Side-chain preferences of a minibinder against an M15 family metallopeptidase

A glutamate at the end of a β-strand is the most distinctive residue of this site, since it offers a partner both a backbone to pair with and a negative charge. It belongs to an M15 family metallopeptidase from Actinomycetes, represented here by what may be a single domain. All structures and binding effects described below are computational predictions, and none has been measured.

The target sequence is: MVDRLVTAQTLLPAGLRLLIVECYRPMALQQHYFEAHKERLRAIQPGHDEAWYHRRASRYISPPEVAPHVAGAAVDLTLCTADGTELWMGTQVNDTDSEACHTDSANVSAEAARHRRYLADALTLVGMVNYPTEWWHWSYGDRYWAHVTGAPKARYGPVSSLPGVQSAATAN

The starting binder, a miniprotein of 75 residues, is: MRRYMLEVSDDEEVLPDGTRPRYSLAQSLDDDEPPRLVGALLRRPDGEEVFKRPDELDADEDEAVRYIFDLLREF

Predicted starting complex, target first:
């Protein structure tokens, strides 16, 4: 079943929607930003070799070969109403200032805990697993998922593993 | 970071040509503005799935939307 998030959406209470937070930059977009920065450096300081520009650009933008996100079978998720109003979950997504971001923290309001249960119940039913220190972080088919579920090896989801892009690439 | 609201179509919704909407993504906007549609997956009567996007997406937004749809299909 390839529609886990779509299925999870149907398991939420009526009126709620999954809100997908872009926590991961596609490799092609990362490559574009990195190359653009190198071109700016070439315009300012011409006459160096490629390795020099690569090293200098790496100070500001991770190069694609070391960017950690190509195995992106994890997503950051929260909830909203159908009009786009975000539910309070006890912390903002990616706020790790305190233990309140831990999924089962007792230091959030009863309302926030209930909202976290809506999310967790739906995602668990479709076979995803949570990072317990980040209520928003859910995975399927990666190394963490394989470890927690006892699967023999991870499924990777890098952009290069999307040759189904050709079947989905009937677009313009 | 961009936020994308997932909207799942009604199972009984069928367009006049027999195409069935499956789901769509809307970019969540600040300040209570309605979310903006950025893509949809449709199923044609022959079972082929077609991904449609607005023409006005810029290149990096279009790539991000495609990545999300590819993730939805991978999951």
């Amino acid at each position: 079943m390839v529609d886990r998030l779509v299925t999870a959406q149907t398991l939420l209470p009526a009126g709620l929607r999954l809100l997908i937070v872009e926590c991961y930059r596609p490799m092609a977009l990362q490559q574009h930003y990195f190359e653009a920065h190198k071109e700016r450096l070439r315009a300012i300081q011409p006459g160096h070799d490629e390795a020099w520009y690569h090293r200098r650009a790496s100070r500001y933008i991770s190069p694609p070969e070391v960017a950690p996100h190509v195995a992106g079978a994890a997503v950051d998720l929260t909830l909203c109403t159908a009009d786009g109003t975000e539910l309070w979950m006890g912390t903002q997504v990616n706020d790790t200032d305190s233990e309140a971001c831990h999924t089962d923290s007792a230091n959030v309001s009863a309302e926030a805990a209930r909202h976290r249960r809506y999310l967790a119940d739906a995602l668990t039913l479709v076979g995803m697993v949570n990072y317990p220190t980040e209520w928003w972080h859910w995975s399927y088919g990666d190394r963490y998922w394989a470890h927690v579920t006892g699967a023999p090896k991870a499924r990777y989801g890098p952009v290069s593993s999307l040759p189904g892009v050709q079947s989905a690439a009937t677009a313009n | 970071m961009r936020r994308y609201m997932l909207e799942v179509s009604d199972d009984e919704e069928v367009l006049p040509d027999g195409t069935r909407p499956r789901y769509s993504l809307a970019q969540s906007l600040d300040d209570d503005e309605p979310p903006r549609l950025v893509g949809a997956l449709l199923r044609r009567p022959d079972g082929e799935e077609v991904f449609k996007r607005p023409d006005e997406l810029d290149a990096d937004e279009d790539e991000a939307v495609r990545y999300i749809f590819d993730l939805l299909r991978e999951f």

That glutamate is the target's Glu22. The binder's first strand runs alongside it, with binder Arg2, Tyr4 and Leu6 making backbone hydrogen bonds to target Glu22, Ile20 and Leu18, respectively. Binder Arg3 and Glu7 form salt bridges with target Glu86 and Arg17. The binder's helix and terminal residue cover a largely nonpolar patch that includes target Leu5, Ile20, Val75 and Met128. Each design mutates the template, meaning the best binder so far, and is compared with it.

1. Pro54Ala is predicted to be harmless, with essentially no change in rank. This binder loop position has no steady contact with the target as either proline or alanine, which probably explains the indifference. Elsewhere, binder Tyr67 gains a hydrogen bond to the backbone of target His69, without evident benefit. The starting binder remains the template.

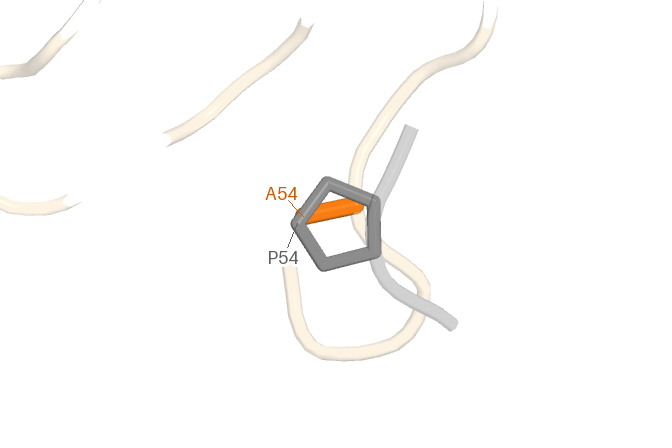
Pro54Ala, with no target residue near enough to draw; in close-ups the old side chain is gray, the new one orange and target residues blue. Only one of the repeated predictions is pictured each time, with dashes for its possible hydrogen bonds; only those that persist from model to model count as bonds in the text.

2. Ile68Tyr and Phe75Met together are predicted to diminish binding severely. In the template, binder Ile68 rests on target Ile20, while the terminal Phe75 lies against target Arg4, Leu5, Ala73, Val75 and Met128. The mutant cannot be placed with confidence. A bulky tyrosine may crowd the helix, or a flexible methionine may fill the patch poorly, but the two effects cannot be separated. Both mutations are dropped.

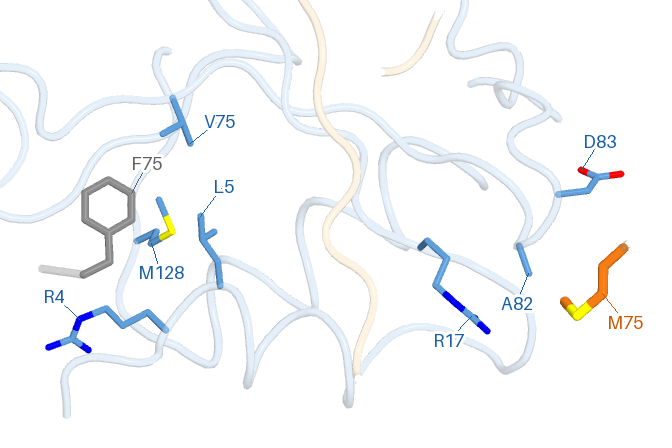
Phe75Met, overlaid on the template's pose, with target Arg4, Leu5, Val75 and Met128.

3. For Leu71Val, the predicted effect is strongly negative. Leu71 reaches from the binder's helix to target Val75, whereas the valine mutant has no reliable bound structure. Valine is shorter, and its branching close to the backbone suits helices less well, so it may lose both reach and helical stability. Leucine stays.

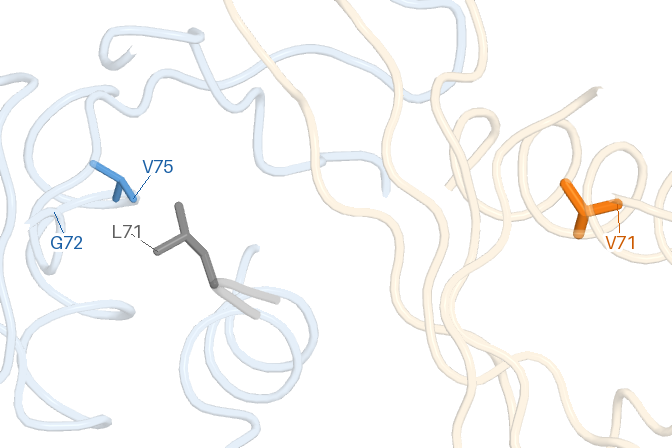
Leu71Val, overlaid on the template's pose, with target Gly72 and Val75.

4. The design combining Arg3Trp and Ser28Phe ranks far lower. Binder Arg3 lies against target Leu19 and pairs with Glu86, while the binder's loop residue Ser28 only grazes target Leu19 and Gly84. No dependable pose emerges for the mutant. It removes a salt bridge and sends two large rings toward the same leucine, and either change could be responsible. Neither is kept.

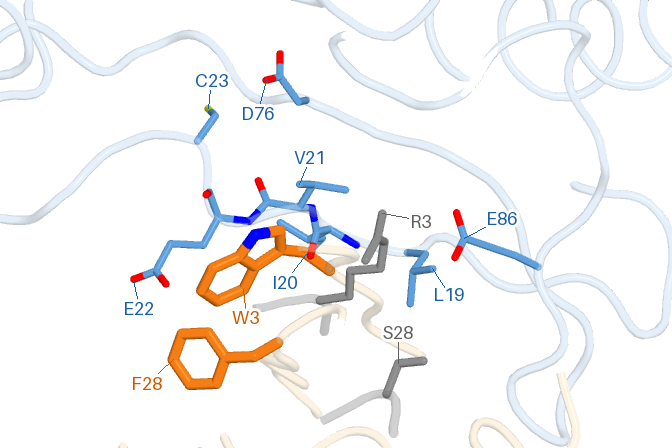
Arg3Trp and Ser28Phe, overlaid on the template's pose, with target residues including Leu19, Glu22 and Glu86.

5. Tyr4Ala is predicted to be highly damaging. Binder Tyr4 bonds to target Ile20 through its backbone, which alanine could also do, yet the mutant's placement becomes uncertain. That contact alone does not explain the result. The aromatic ring may support the strand or the binder's fold, and the template retains it.

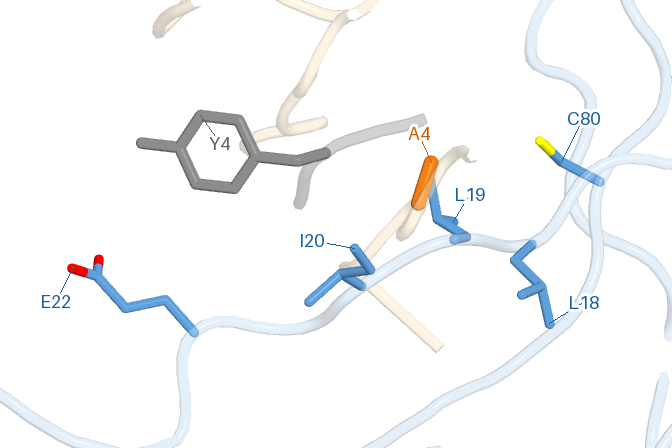
Tyr4Ala, overlaid on the template's pose, with target Leu18, Leu19, Ile20 and Glu22.

6. Asp60Ser with Glu63Ala is predicted to be very harmful. Both positions lie in the binder's helix, where Asp60 makes no lasting target contact and Glu63 merely brushes target Pro26. Such slight contacts do not explain why the mutant lacks a trustworthy pose. Removing two negative charges might disturb the binder itself. The pair is discarded.

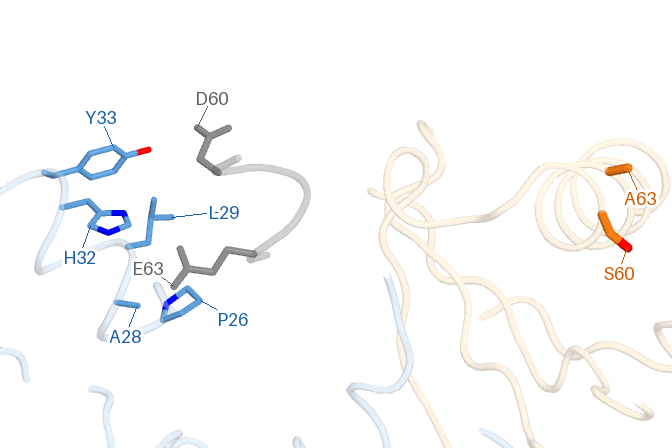
Asp60Ser and Glu63Ala, overlaid on the template's pose, with target Pro26, Leu29, His32 and Tyr33.

7. With Arg73Met, the design ranks much lower. Arg73, late in the binder's helix, has no persistent contact with the target, but the methionine version settles into no convincing complex. The interface offers no explanation, although a charged side chain may be needed within the binder or on its exposed surface. The template is unchanged.

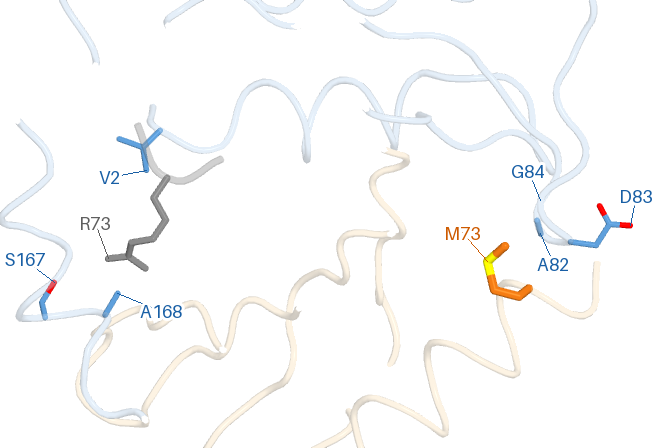
Arg73Met, overlaid on the template's pose, with target Val2, Ala82, Asp83 and Gly84.

8. The predicted effect of Arg3His and Glu33Leu is sharply negative, and no secure pose is found. Histidine is shorter than arginine and mostly uncharged, making it a poor substitute against target Leu19 and Glu86. Binder Glu33 sits in a loop without regular target contact. As in design 4, suspicion falls on the loss of Arg3, but a second mutation again prevents a firm assignment. Both are set aside.

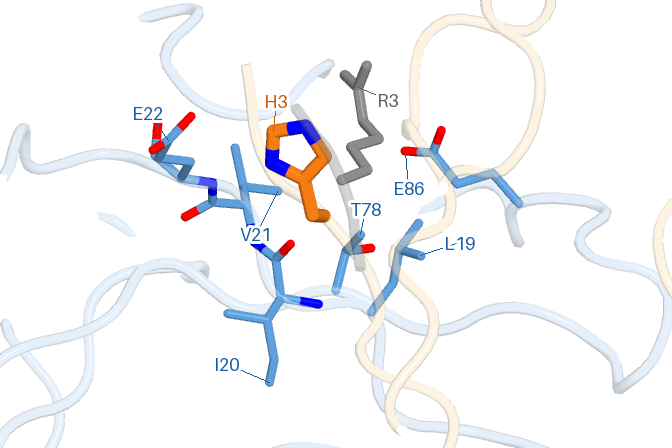
Arg3His, overlaid on the template's pose, with target residues including Leu19, Glu22 and Glu86.

9. Tyr67Ile is predicted to be tolerated, ranking about level with the template. The tyrosine on the binder's helix packs against target Tyr24 and Val159, while isoleucine only skims target Arg25. Binder Leu71 and Phe75 gain contacts with target Cys23 and Tyr140, respectively, and binder Arg2 loses its backbone bond to target Glu22. These changes may roughly cancel, and Tyr67 is retained.

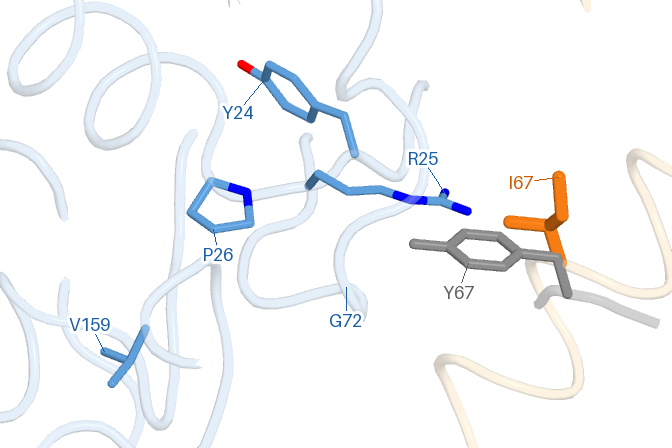
Tyr67Ile, with target Tyr24, Arg25, Pro26 and Val159.

10. Tyr4Phe and Glu74Arg are jointly predicted to boost binding. Binder Phe4 preserves the backbone bond to target Ile20 and also leans on Glu22. In the helix, Glu74 hardly reaches target Tyr156, whereas Arg74 packs against Gly72 and Tyr156, hydrogen bonds to the Gly72 backbone, and uses its own backbone to bond with Tyr156. Binder Phe75 also gains contact with target Tyr140. Arginine's length and hydrogen-bond donors plausibly suit these loops, though neither mutation is tested alone. This design becomes the template.

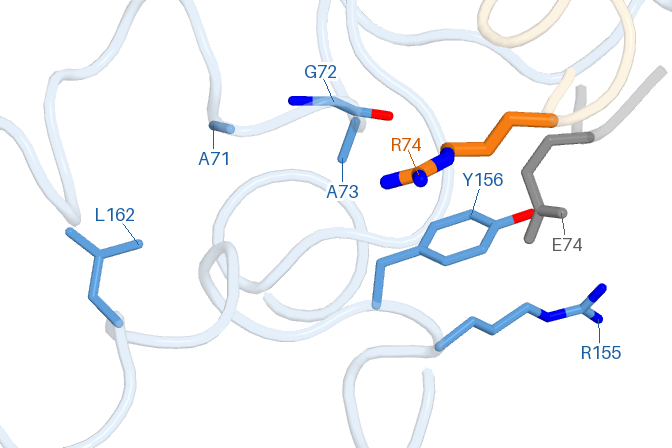
Glu74Arg, with target Gly72, Ala73, Arg155 and Tyr156.

11. Pro35Leu is predicted to be harmful. Proline and leucine both pack against target Asp83 and Gly84 from this binder loop, so the larger side chain finds no new partner. Meanwhile, binder Arg3 loses contact with target Val21, and binder Leu6 no longer packs on target Leu18. Proline's rigidity may help position the loop and, indirectly, the first strand. The mutation is not carried forward.

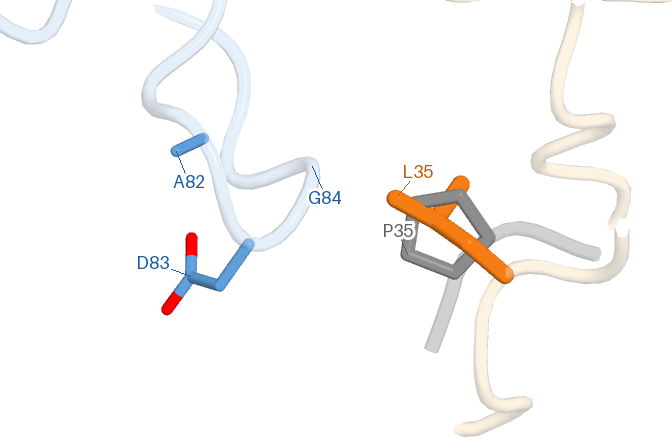
Pro35Leu, with target Ala82, Asp83 and Gly84.

12. Phe75Ile is predicted to be advantageous. The binder's terminal isoleucine still touches target Arg4, Ala73, Val75 and Met128, but gives up phenylalanine's hydrogen bonding to Arg4 and its packing on Leu5, Ala74 and Tyr140. Binder Arg3 gains packing against target Glu86. The reduced contact at position 75 does not readily explain a gain, although a compact branched side chain may fit the patch with less strain. Ile75 joins the template.

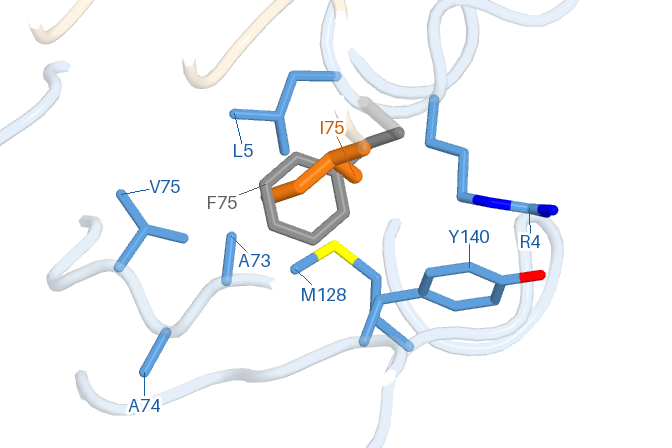
Phe75Ile, with target Arg4, Leu5, Ala73, Val75 and Met128.

13. For Ser28Val, the predicted effect is positive. Where the binder's serine scarcely meets target Leu19 and Gly84, valine packs against both. Binder Arg74 also gains packing on target Tyr156, while the contact from binder Pro35 to target Gly84 and a hydrogen bond from binder Glu63 to target Tyr24 disappear. A small nonpolar group probably complements the leucine better than a hydroxyl does. The phenylalanine of design 4 may have been too large, but that design also lacked Arg3. Val28 is adopted.

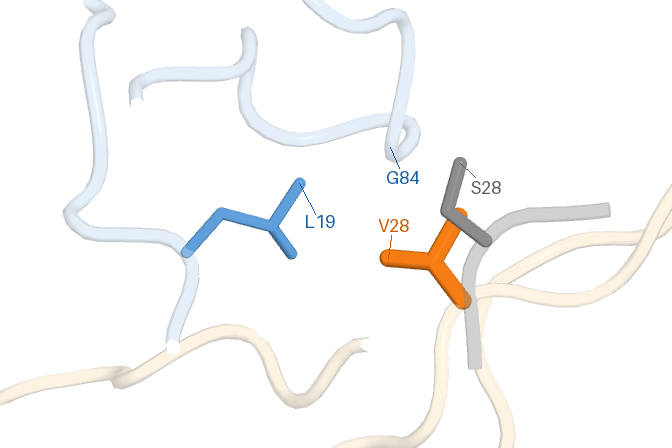
Ser28Val, with target Leu19 and Gly84.

14. Phe4Ala is predicted to diminish binding greatly. Binder Phe4 pairs with the backbone of target Ile20, and the alanine mutant has no credible placement. Echoing design 5, this suggests that the strand needs a substantial side chain here even though its hydrogen bonding runs through the main chain. Phe4 remains.

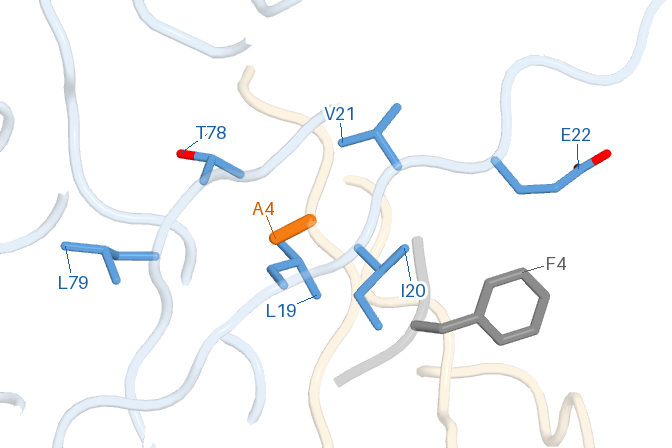
Phe4Ala, overlaid on the template's pose, with target Leu19, Ile20, Val21 and Glu22.

15. Arg2Val combined with Phe4Tyr ranks far below the template. Binder Val2 keeps the backbone bond to target Glu22 but loses arginine's packing and salt bridge there. Binder Tyr4 still bonds to target Ile20 and also touches Glu22. The binder shifts, so that its Leu6, Ile68 and Leu71 lose their packing on target Val6, Ile20 and Val75, respectively, and new contacts with target Val2 and Arg17 evidently fail to compensate. Because Tyr4 is compatible with the starting pose, the lost arginine is the likelier cause, though it is not isolated. Both mutations are rejected.

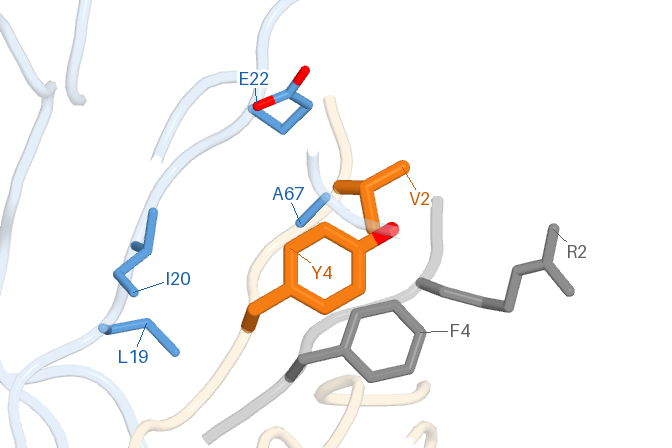
Arg2Val and Phe4Tyr, with the template overlaid on the new pose, beside target Leu19, Ile20, Glu22 and Ala67.

16. Arg73Met, applied to the current template, is predicted to be severely damaging. The binder's arginine only grazes target Val2, and the methionine, in a shifted pose, only grazes target Ala82. Binder Leu6, Ile68 and Leu71 lose their packing on target Leu18, Ile20 and Val75, respectively, and binder Glu49 comes near the like-charged target Asp3. Together with design 7, this suggests an indirect role for Arg73 in maintaining the binding geometry. The arginine is kept.

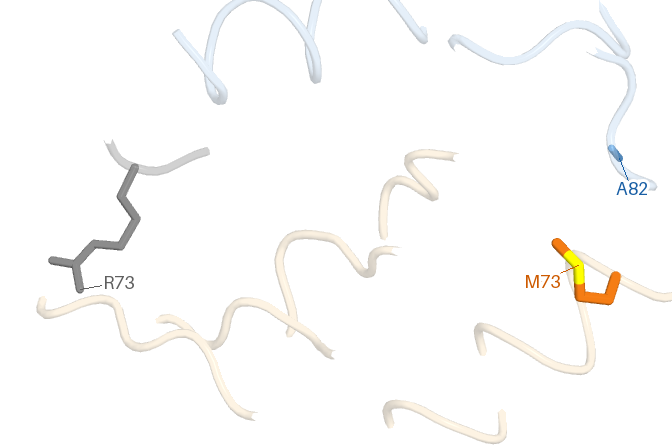
Arg73Met, with the template overlaid on the new pose, beside target Ala82.

The best binder overall is design 13, which carries Tyr4Phe, Ser28Val, Glu74Arg and Phe75Ile. It ranks far higher than the starting binder, and its interface is predicted with confidence.

Its sequence is: MRRFMLEVSDDEEVLPDGTRPRYSLAQVLDDDEPPRLVGALLRRPDGEEVFKRPDELDADEDEAVRYIFDLLRRI

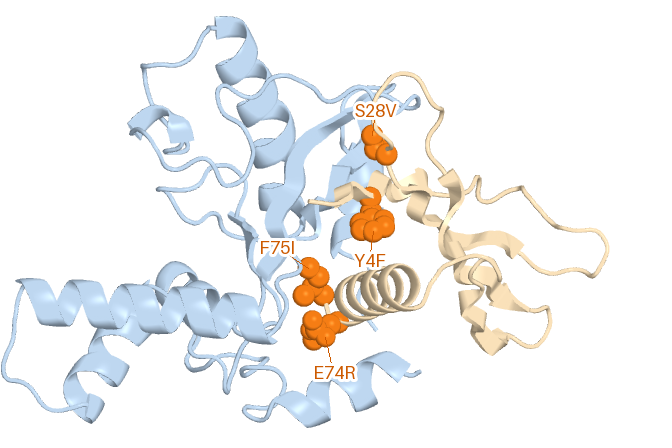
The final complex, with the target in pale blue, the binder in pale orange and side chains that differ from the start as orange spheres.

The predictions favor a binder whose first strand pairs with target Leu18, Ile20 and Glu22 and carries an aromatic residue at position 4. The preferred strand has arginines at positions 2 and 3, facing target Glu22 and Glu86, although each is replaced only alongside another mutation. Binder Met5, Leu6, Glu7 and Val8 extend the interface but are never varied. Beside the strand, the models prefer a small hydrophobic residue at binder position 28, against target Leu19 and Gly84, and proline at position 35.

At the binder's other end, the predictions favor aliphatic side chains: Leu71 against target Val75, and a terminal isoleucine near target Leu5 and Ala73. Binder Ile68 and Leu72 complete this nonpolar face, and Arg74, introduced together with Phe4, reaches target Gly72 and Tyr156. Binder positions 54 and 67 tolerate the substitutions tried. The changes to avoid are alanine at position 4, valine at 71, leucine at 35 and methionine at 73, along with the paired changes at 68 and 75 and at 60 and 63. Position 73 in particular shows that a residue with almost no target contact is not necessarily free to change.